Interviewer: The target is a bacterial DUF2019 domain-containing protein: MTIDEIKIAYRMHATAHGKATMTGDYKAANRSHDELVALVPVMRSFGEAGTAALRELTEDADEAVVCWSATHLLASDEGKALGALEPLARKPGPIGFNAKMVIQQWKKGELPLP

The starting antibody Fv is: VH: QVQLVQSGAEVKKPGESVKVSCKASGYTYTPYYIHWVRQAPGQGLEWMGWINYKYLSTQYNEKFKGRVTITADKSTSTAYMELSSLRSEDTAVYYCARQDWTGLYWGQGTTVTVSS VL: DIQMTQSPSSLSASVGDRVTITCKASQNIDNFFAWYQQKPGKAPKLLISSASTLQSGVPSRFSGSGSGTDFTLTISSLQPEDFATYFCQQDKDFVITFGQGTKVEIK

In silico complex, binder last:
């Protein structure tokens, strides 16, 4: 896969995960979760281009895309990742809840990343 | 639509331990907390701690630290709370509750009676 | 710890009455706040999330308002099935604190 194809797939799965979470479709949410996690090693294989792709995704219009990409960016660029997550964590709803949880787990040193 | 089913009532003696189970249906990899809350007869609700299903991390109310252990088995979607060195004042209904962005969704409760 | 103080501890009311219950947090909790109803022998049931969002299946006579430190639950016209104990709850930072409860009794 090219880095552009990976970004498209990442955005698609993050958006699908956000939608499935809102509707309570846990099977679809689990599938999207697994697809996103599987993309992380592929992105990492691109080195800095993969990290740059995650940074770009943290600026997406879809807050689910921002939350997922910022989560995966934490180990590579903590400042950029937290800068994207903290505003989300103040919002009500499932994206804000997830962002708040990610920040908590990261600060405890207990966030397992793929 | 989330259902939480807890294990049955327990009668214990002081100094013993109790382990209560809480099985959930329909859970996802999406981060949820399972909280344990107890209610002594005629009393309010007392938070004991939580476990995060996704990451299996825990946090405990300091009052119970050292006596309470919260665990989970993701393959069976079951959380457990074990309270050791039981005292008569631990007599209560023990609830598990799932937390999502809207609040707590409660199990039916498990009555634990501690008497000599 | 964030303390939640409910008022009143109990009240007596008749069917059709307007009932108001308040809850005060010891520090700002934004809207990380919920109301629960508990009937004897039953687990608490979520009524209102995020201070004001009515849960599915909860009658429209229930409403919640407030943010920050001061929160209110209102029952516009009390029904026989509304006699219960009501708890407020905060979950800012995932540490949970409950109010002591408000028992609503038939007059």

Designer: All structures and binding effects here are predictions, not measurements, and may be mistaken.

Interviewer: Numbering each chain sequentially, heavy-chain W101 in CDR-H3 rests against target T21, G93, P94 and F97. Briefly: W101L and binding?

Designer: It's predicted to impair it severely. No reliable pose emerges; leucine probably cannot cover the surface that the broad indole ring does.

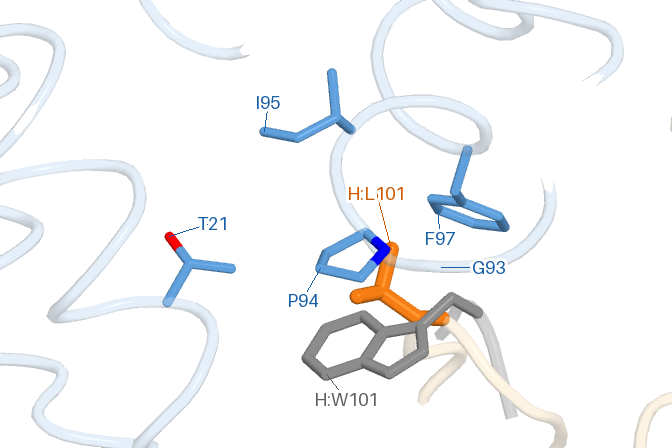
Heavy-chain W101L overlaid on the earlier pose, with the old side chain gray, the new one orange, and target T21, G93, P94 and F97 blue. Dashes in these pictures mark polar contacts in a single prediction; only those that persist from model to model count as bonds in the text.

Interviewer: What happens to binding if we go with heavy-chain W101T, at the same patch?

Designer: Predicted binding gets much weaker, and the pose is uncertain. Small, polar threonine seems a poor substitute on this largely nonpolar surface.

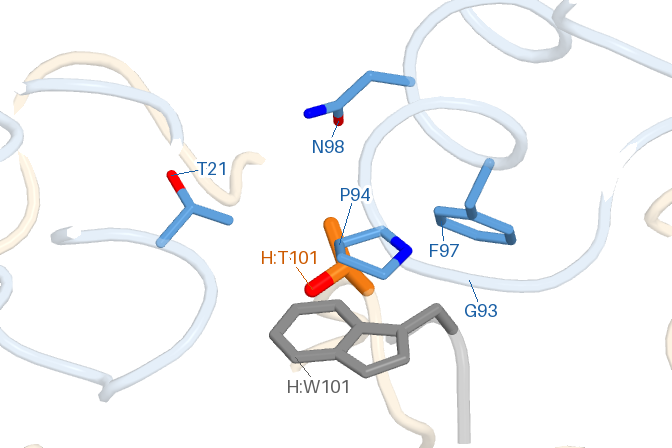
Heavy-chain W101T with target T21, G93, P94 and F97.

Interviewer: Next door, heavy-chain D100 only grazes target F97. How should D100V compare with the incumbent, our best design so far?

Designer: Binding is likely impaired, with no dependable pose. That slight contact doesn't explain it; aspartate may support the loop's shape.

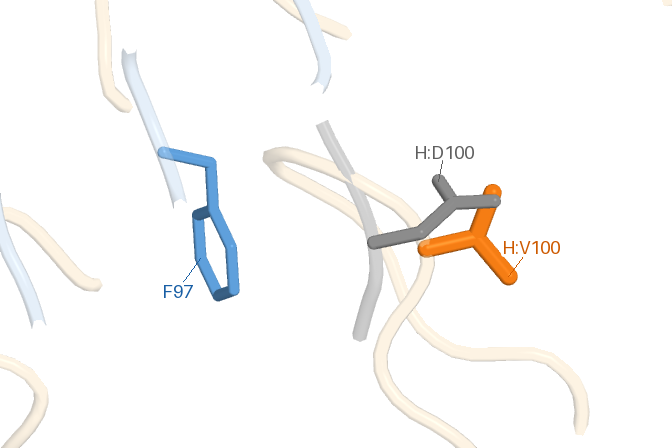
Heavy-chain D100V beside target F97.

Interviewer: Light-chain F94 in CDR-L3 nestles against target F97, K100, M101 and Q104. F94I and binding?

Designer: Impairs it, by prediction. The variant can't be placed confidently, but branched isoleucine presumably fits less well than phenylalanine's ring.

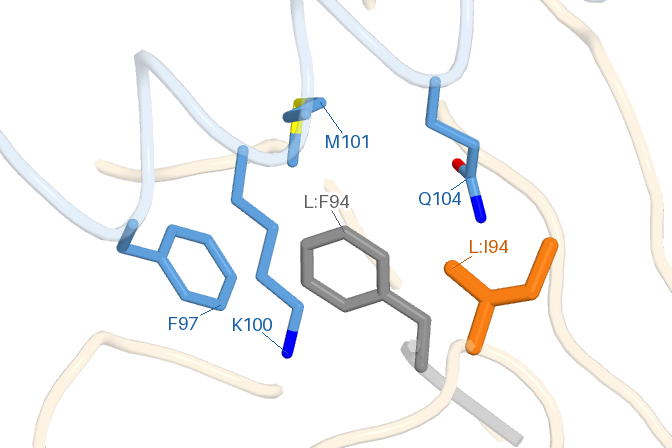
Light-chain F94I overlaid on the earlier pose, with target F97, K100, M101 and Q104.

Interviewer: Back at heavy-chain D100, on the fringe of target F97, what happens with D100E?

Designer: Modelled binding gets weaker, and the pose is unresolved. Glutamate keeps the charge, so charge alone apparently isn't enough.

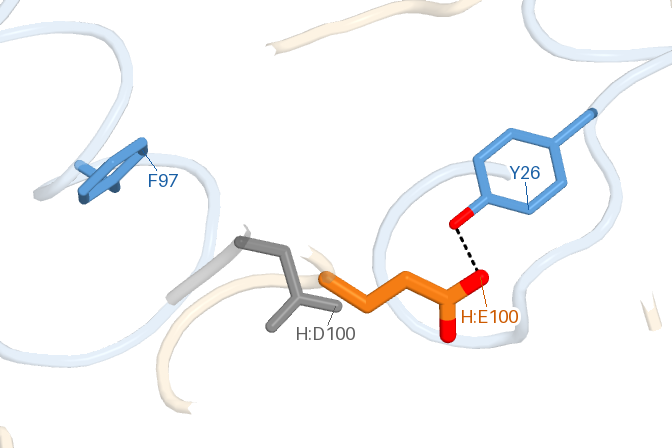
Heavy-chain D100E with target Y26 and F97.

Interviewer: What do you expect from heavy-chain D100L, replacing that same aspartate?

Designer: Likely weaker binding than the incumbent, again without a trustworthy pose. All three replacements suggest the loop prefers aspartate's short, polar side chain.

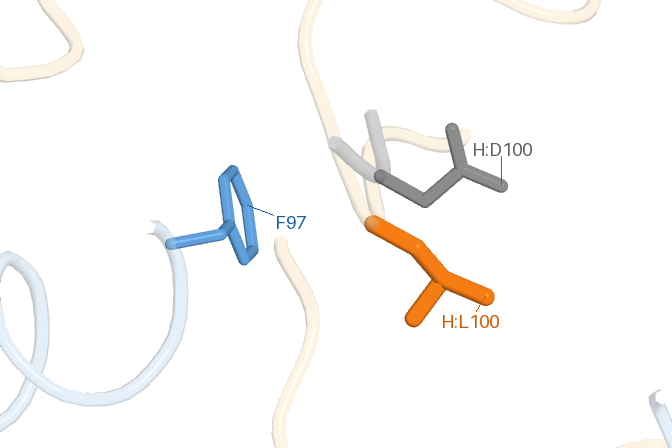
Heavy-chain D100L overlaid on the earlier pose, beside target F97.

Interviewer: Light-chain D91 in CDR-L3 has a backbone hydrogen bond with target K100. Briefly, D91Q?

Designer: It improves predicted binding, and this variant becomes the incumbent. Q91 keeps the same backbone bond, so the contacts leave the gain unexplained.

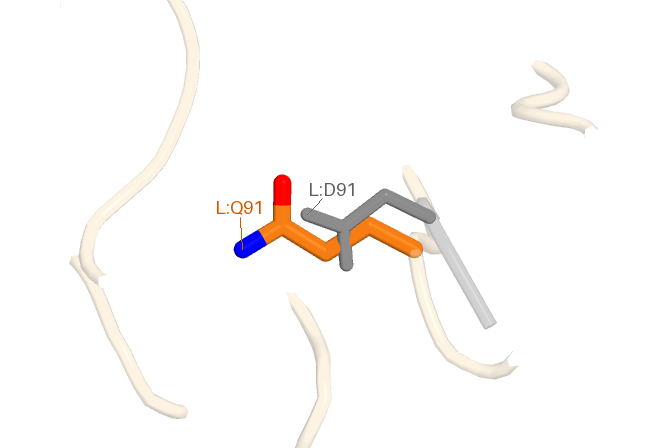
Light-chain D91Q, with no target residue close enough to draw.

Interviewer: Heavy-chain Y55 in CDR-H2 lies against target M101, Q105, L111 and P112. What if we go with Y55E?

Designer: Computed binding gets far weaker, with no credible pose. The probable cause is trading an aromatic ring for a charge against mostly hydrophobic neighbours.

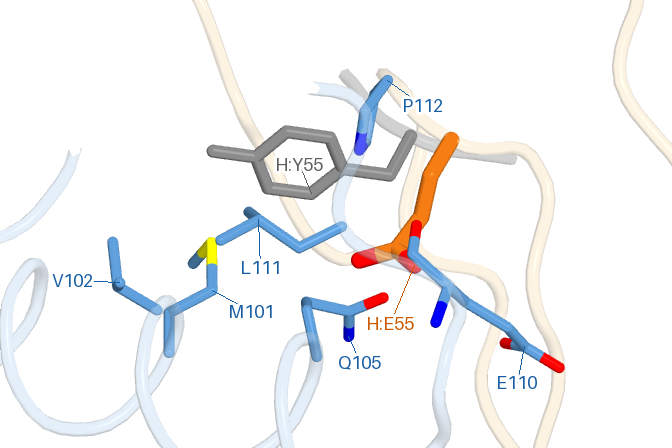
Heavy-chain Y55E overlaid on the earlier pose, with target M101, Q105, E110, L111 and P112.

Interviewer: Light-chain K92 in CDR-L3 makes a backbone hydrogen bond with target K100. What's the expected outcome of K92E?

Designer: Likely improved, so it joins Q91 in the incumbent. E92 keeps that bond and adds salt bridges to target R90 and K100, plausibly turning repulsion into attraction. Target R90 also gains a salt bridge with light-chain D30 and packing from light-chain F32. Heavy-chain K54 now meets target H33, while heavy-chain W50 loses its packing against target Q104.

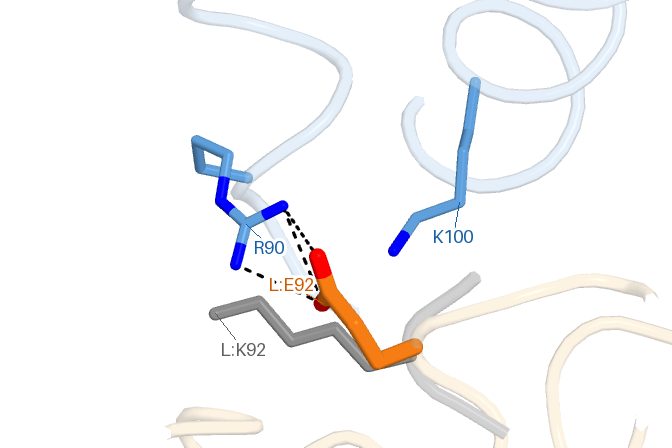
Light-chain K92E with target R90 and K100.

Interviewer: Light-chain F94 sits among target F97, K100, M101 and Q104. F94W and binding?

Designer: Impairs it, in the model. W94 keeps the other contacts, but both it and heavy-chain P31 lose target M101. The larger ring may fit awkwardly.

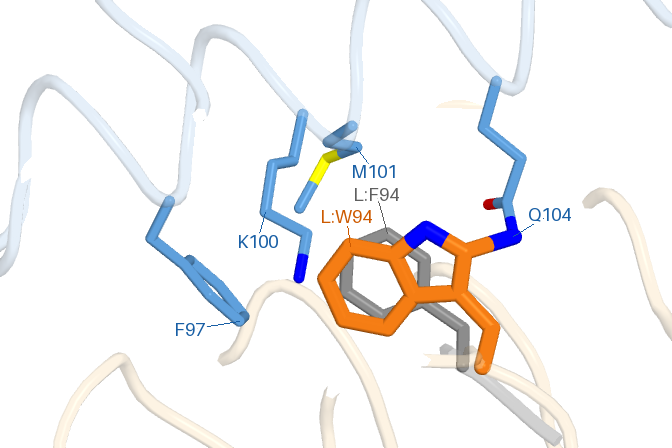
Light-chain F94W with target F97, K100, M101 and Q104.

Interviewer: In CDR-H2, heavy-chain W50 just brushes target Q104, Q105 and K108, and heavy-chain N52 scarcely reaches target M101 and Q105. What happens with W50Y and N52L together?

Designer: Predicted binding improves, and both edits enter the incumbent. Y50 hydrogen-bonds to target Q104 and K108, while L52 settles against target M101 and Q105. Heavy-chain S57 gains a hydrogen bond to K108, and heavy-chain T58 a backbone one. Closer packing or new polar bonds could be responsible; neither edit can take the credit alone.

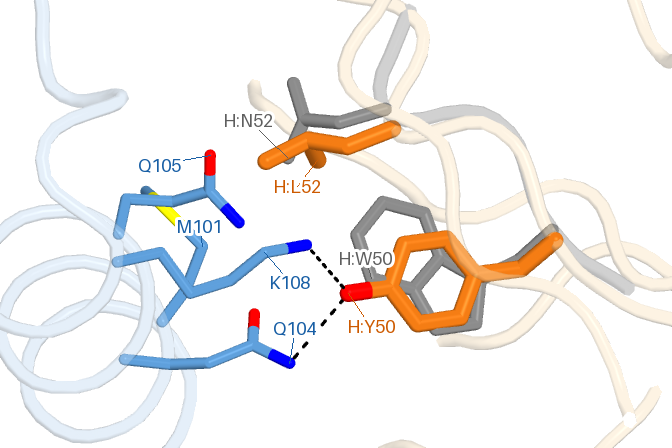
Heavy-chain W50Y and N52L with target M101, Q104, Q105 and K108.

Interviewer: Heavy-chain Y27 in CDR-H1 skims target Y26 and N30. How should Y27F compare?

Designer: Likely comparable, so the incumbent stays. F27 is just as peripheral, suggesting the hydroxyl contributes little.

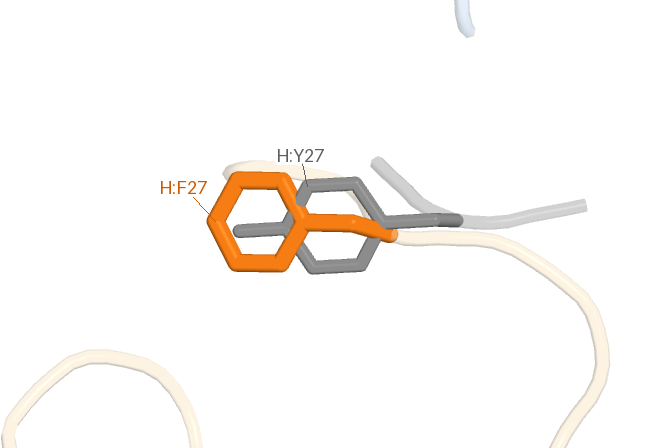
Heavy-chain Y27F, with no target residue near enough to show.

Interviewer: Heavy-chain P31 in CDR-H1 contacts target M101, and light-chain F94 contacts target F97, K100, M101 and Q104. Briefly, P31T plus F94W?

Designer: The pair impairs predicted binding. Both positions keep their partners, so the contacts don't explain it. F94W was unfavourable alone and may be again; P31T's own effect is unknown.

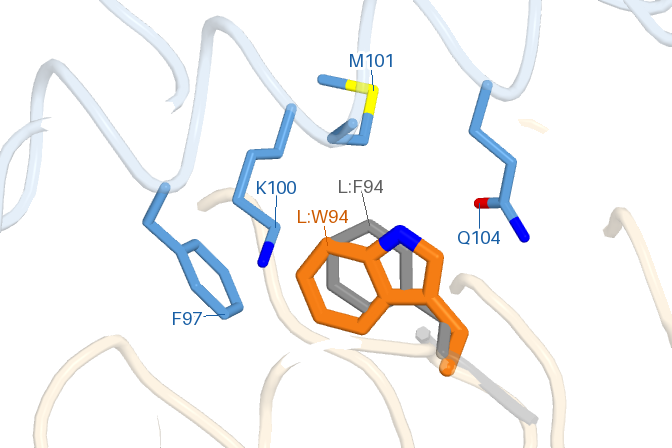
Light-chain F94W beside target F97, K100, M101 and Q104.

Interviewer: Light-chain S50 in CDR-L2 hardly reaches target P92. What happens if we go with S50L?

Designer: Nothing really; predicted binding is roughly unchanged, and the incumbent stays. L50 does rest against P92, but that small contact apparently adds little.

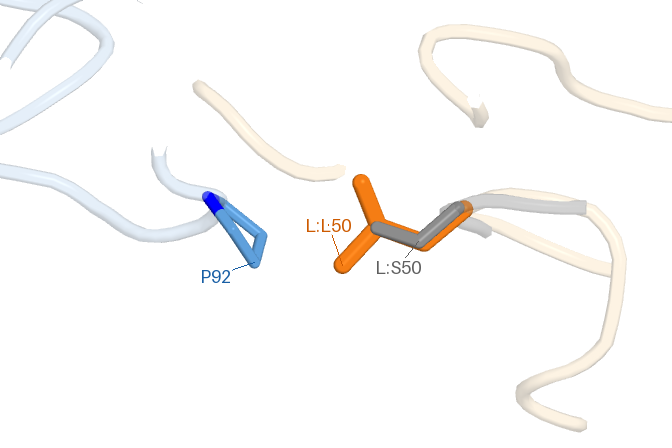
Light-chain S50L beside target P92.

Interviewer: Returning to light-chain F94, against target F97, K100, M101 and Q104, what do you expect from F94P?

Designer: Binding is expected to weaken. Light-chain P94 retains only target Q104. Heavy-chain Y50 loses its bond to that residue, though heavy-chain S57 gains packing against target E110. Proline probably lacks the reach to fill the site.

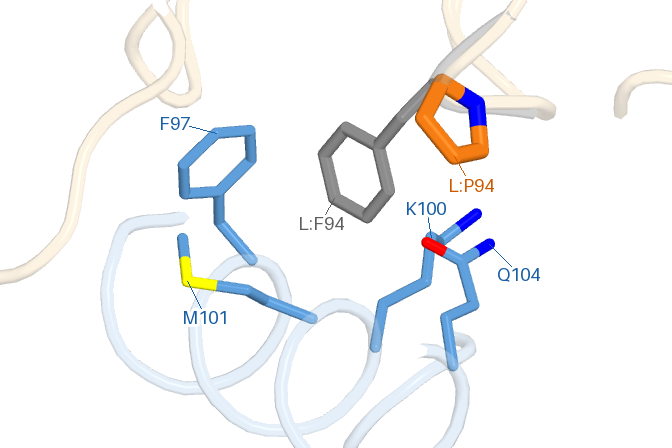
Light-chain F94P with target F97, K100, M101 and Q104.

Interviewer: Heavy-chain Y50 hydrogen-bonds to target Q104 and K108. Y50Q and binding?

Designer: No real predicted effect, so the incumbent keeps tyrosine. Q50 makes no lasting contact with the target, which suggests those hydrogen bonds are dispensable.

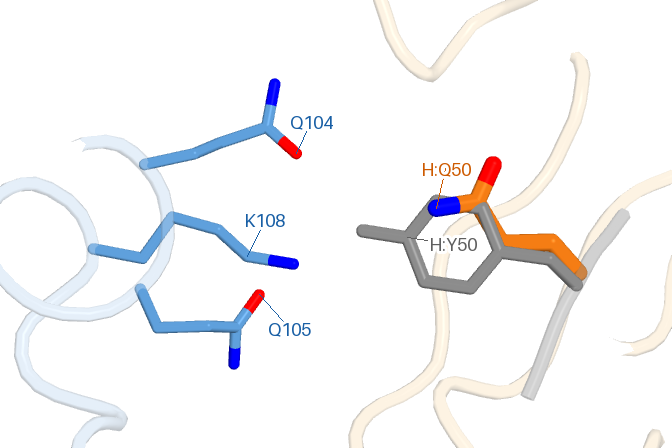
Heavy-chain Y50Q with target Q104, Q105 and K108.

Interviewer: Which design comes out best overall?

Designer: The one carrying light-chain D91Q and K92E with heavy-chain W50Y and N52L. It is predicted to bind far better than the start, with a confidently modelled interface: VH: QVQLVQSGAEVKKPGESVKVSCKASGYTYTPYYIHWVRQAPGQGLEWMGYILYKYLSTQYNEKFKGRVTITADKSTSTAYMELSSLRSEDTAVYYCARQDWTGLYWGQGTTVTVSS VL: DIQMTQSPSSLSASVGDRVTITCKASQNIDNFFAWYQQKPGKAPKLLISSASTLQSGVPSRFSGSGSGTDFTLTISSLQPEDFATYFCQQQEDFVITFGQGTKVEIK

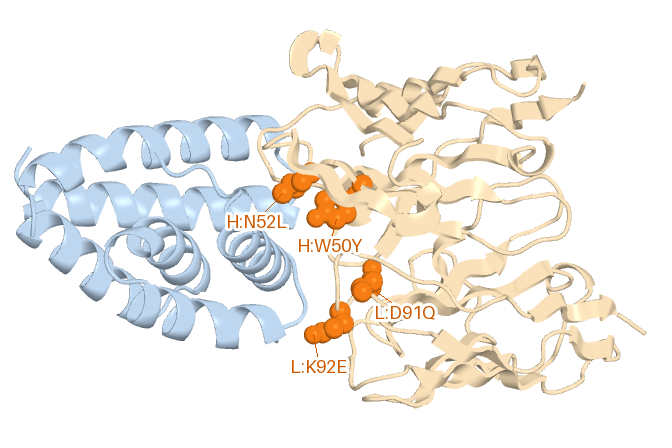
The whole final complex, target pale blue and binder pale orange, with side chains that differ from the start as orange spheres.

Interviewer: So what does this target want from a binder?

Designer: The predictions favor aromatic rings around the helix bearing target F97 and M101: tryptophan at heavy-chain 101, tyrosine at heavy-chain 55 and phenylalanine at light-chain 94. They also favor an acid at light-chain 92, facing target R90 and K100, and glutamine at light-chain 91, for unclear reasons. Heavy-chain Y50 and L52 help as a pair, though position 50 tolerates glutamine.

They argue against shrinking heavy-chain W101, putting an acid at heavy-chain 55, replacing heavy-chain D100, or making light-chain F94 either smaller or larger.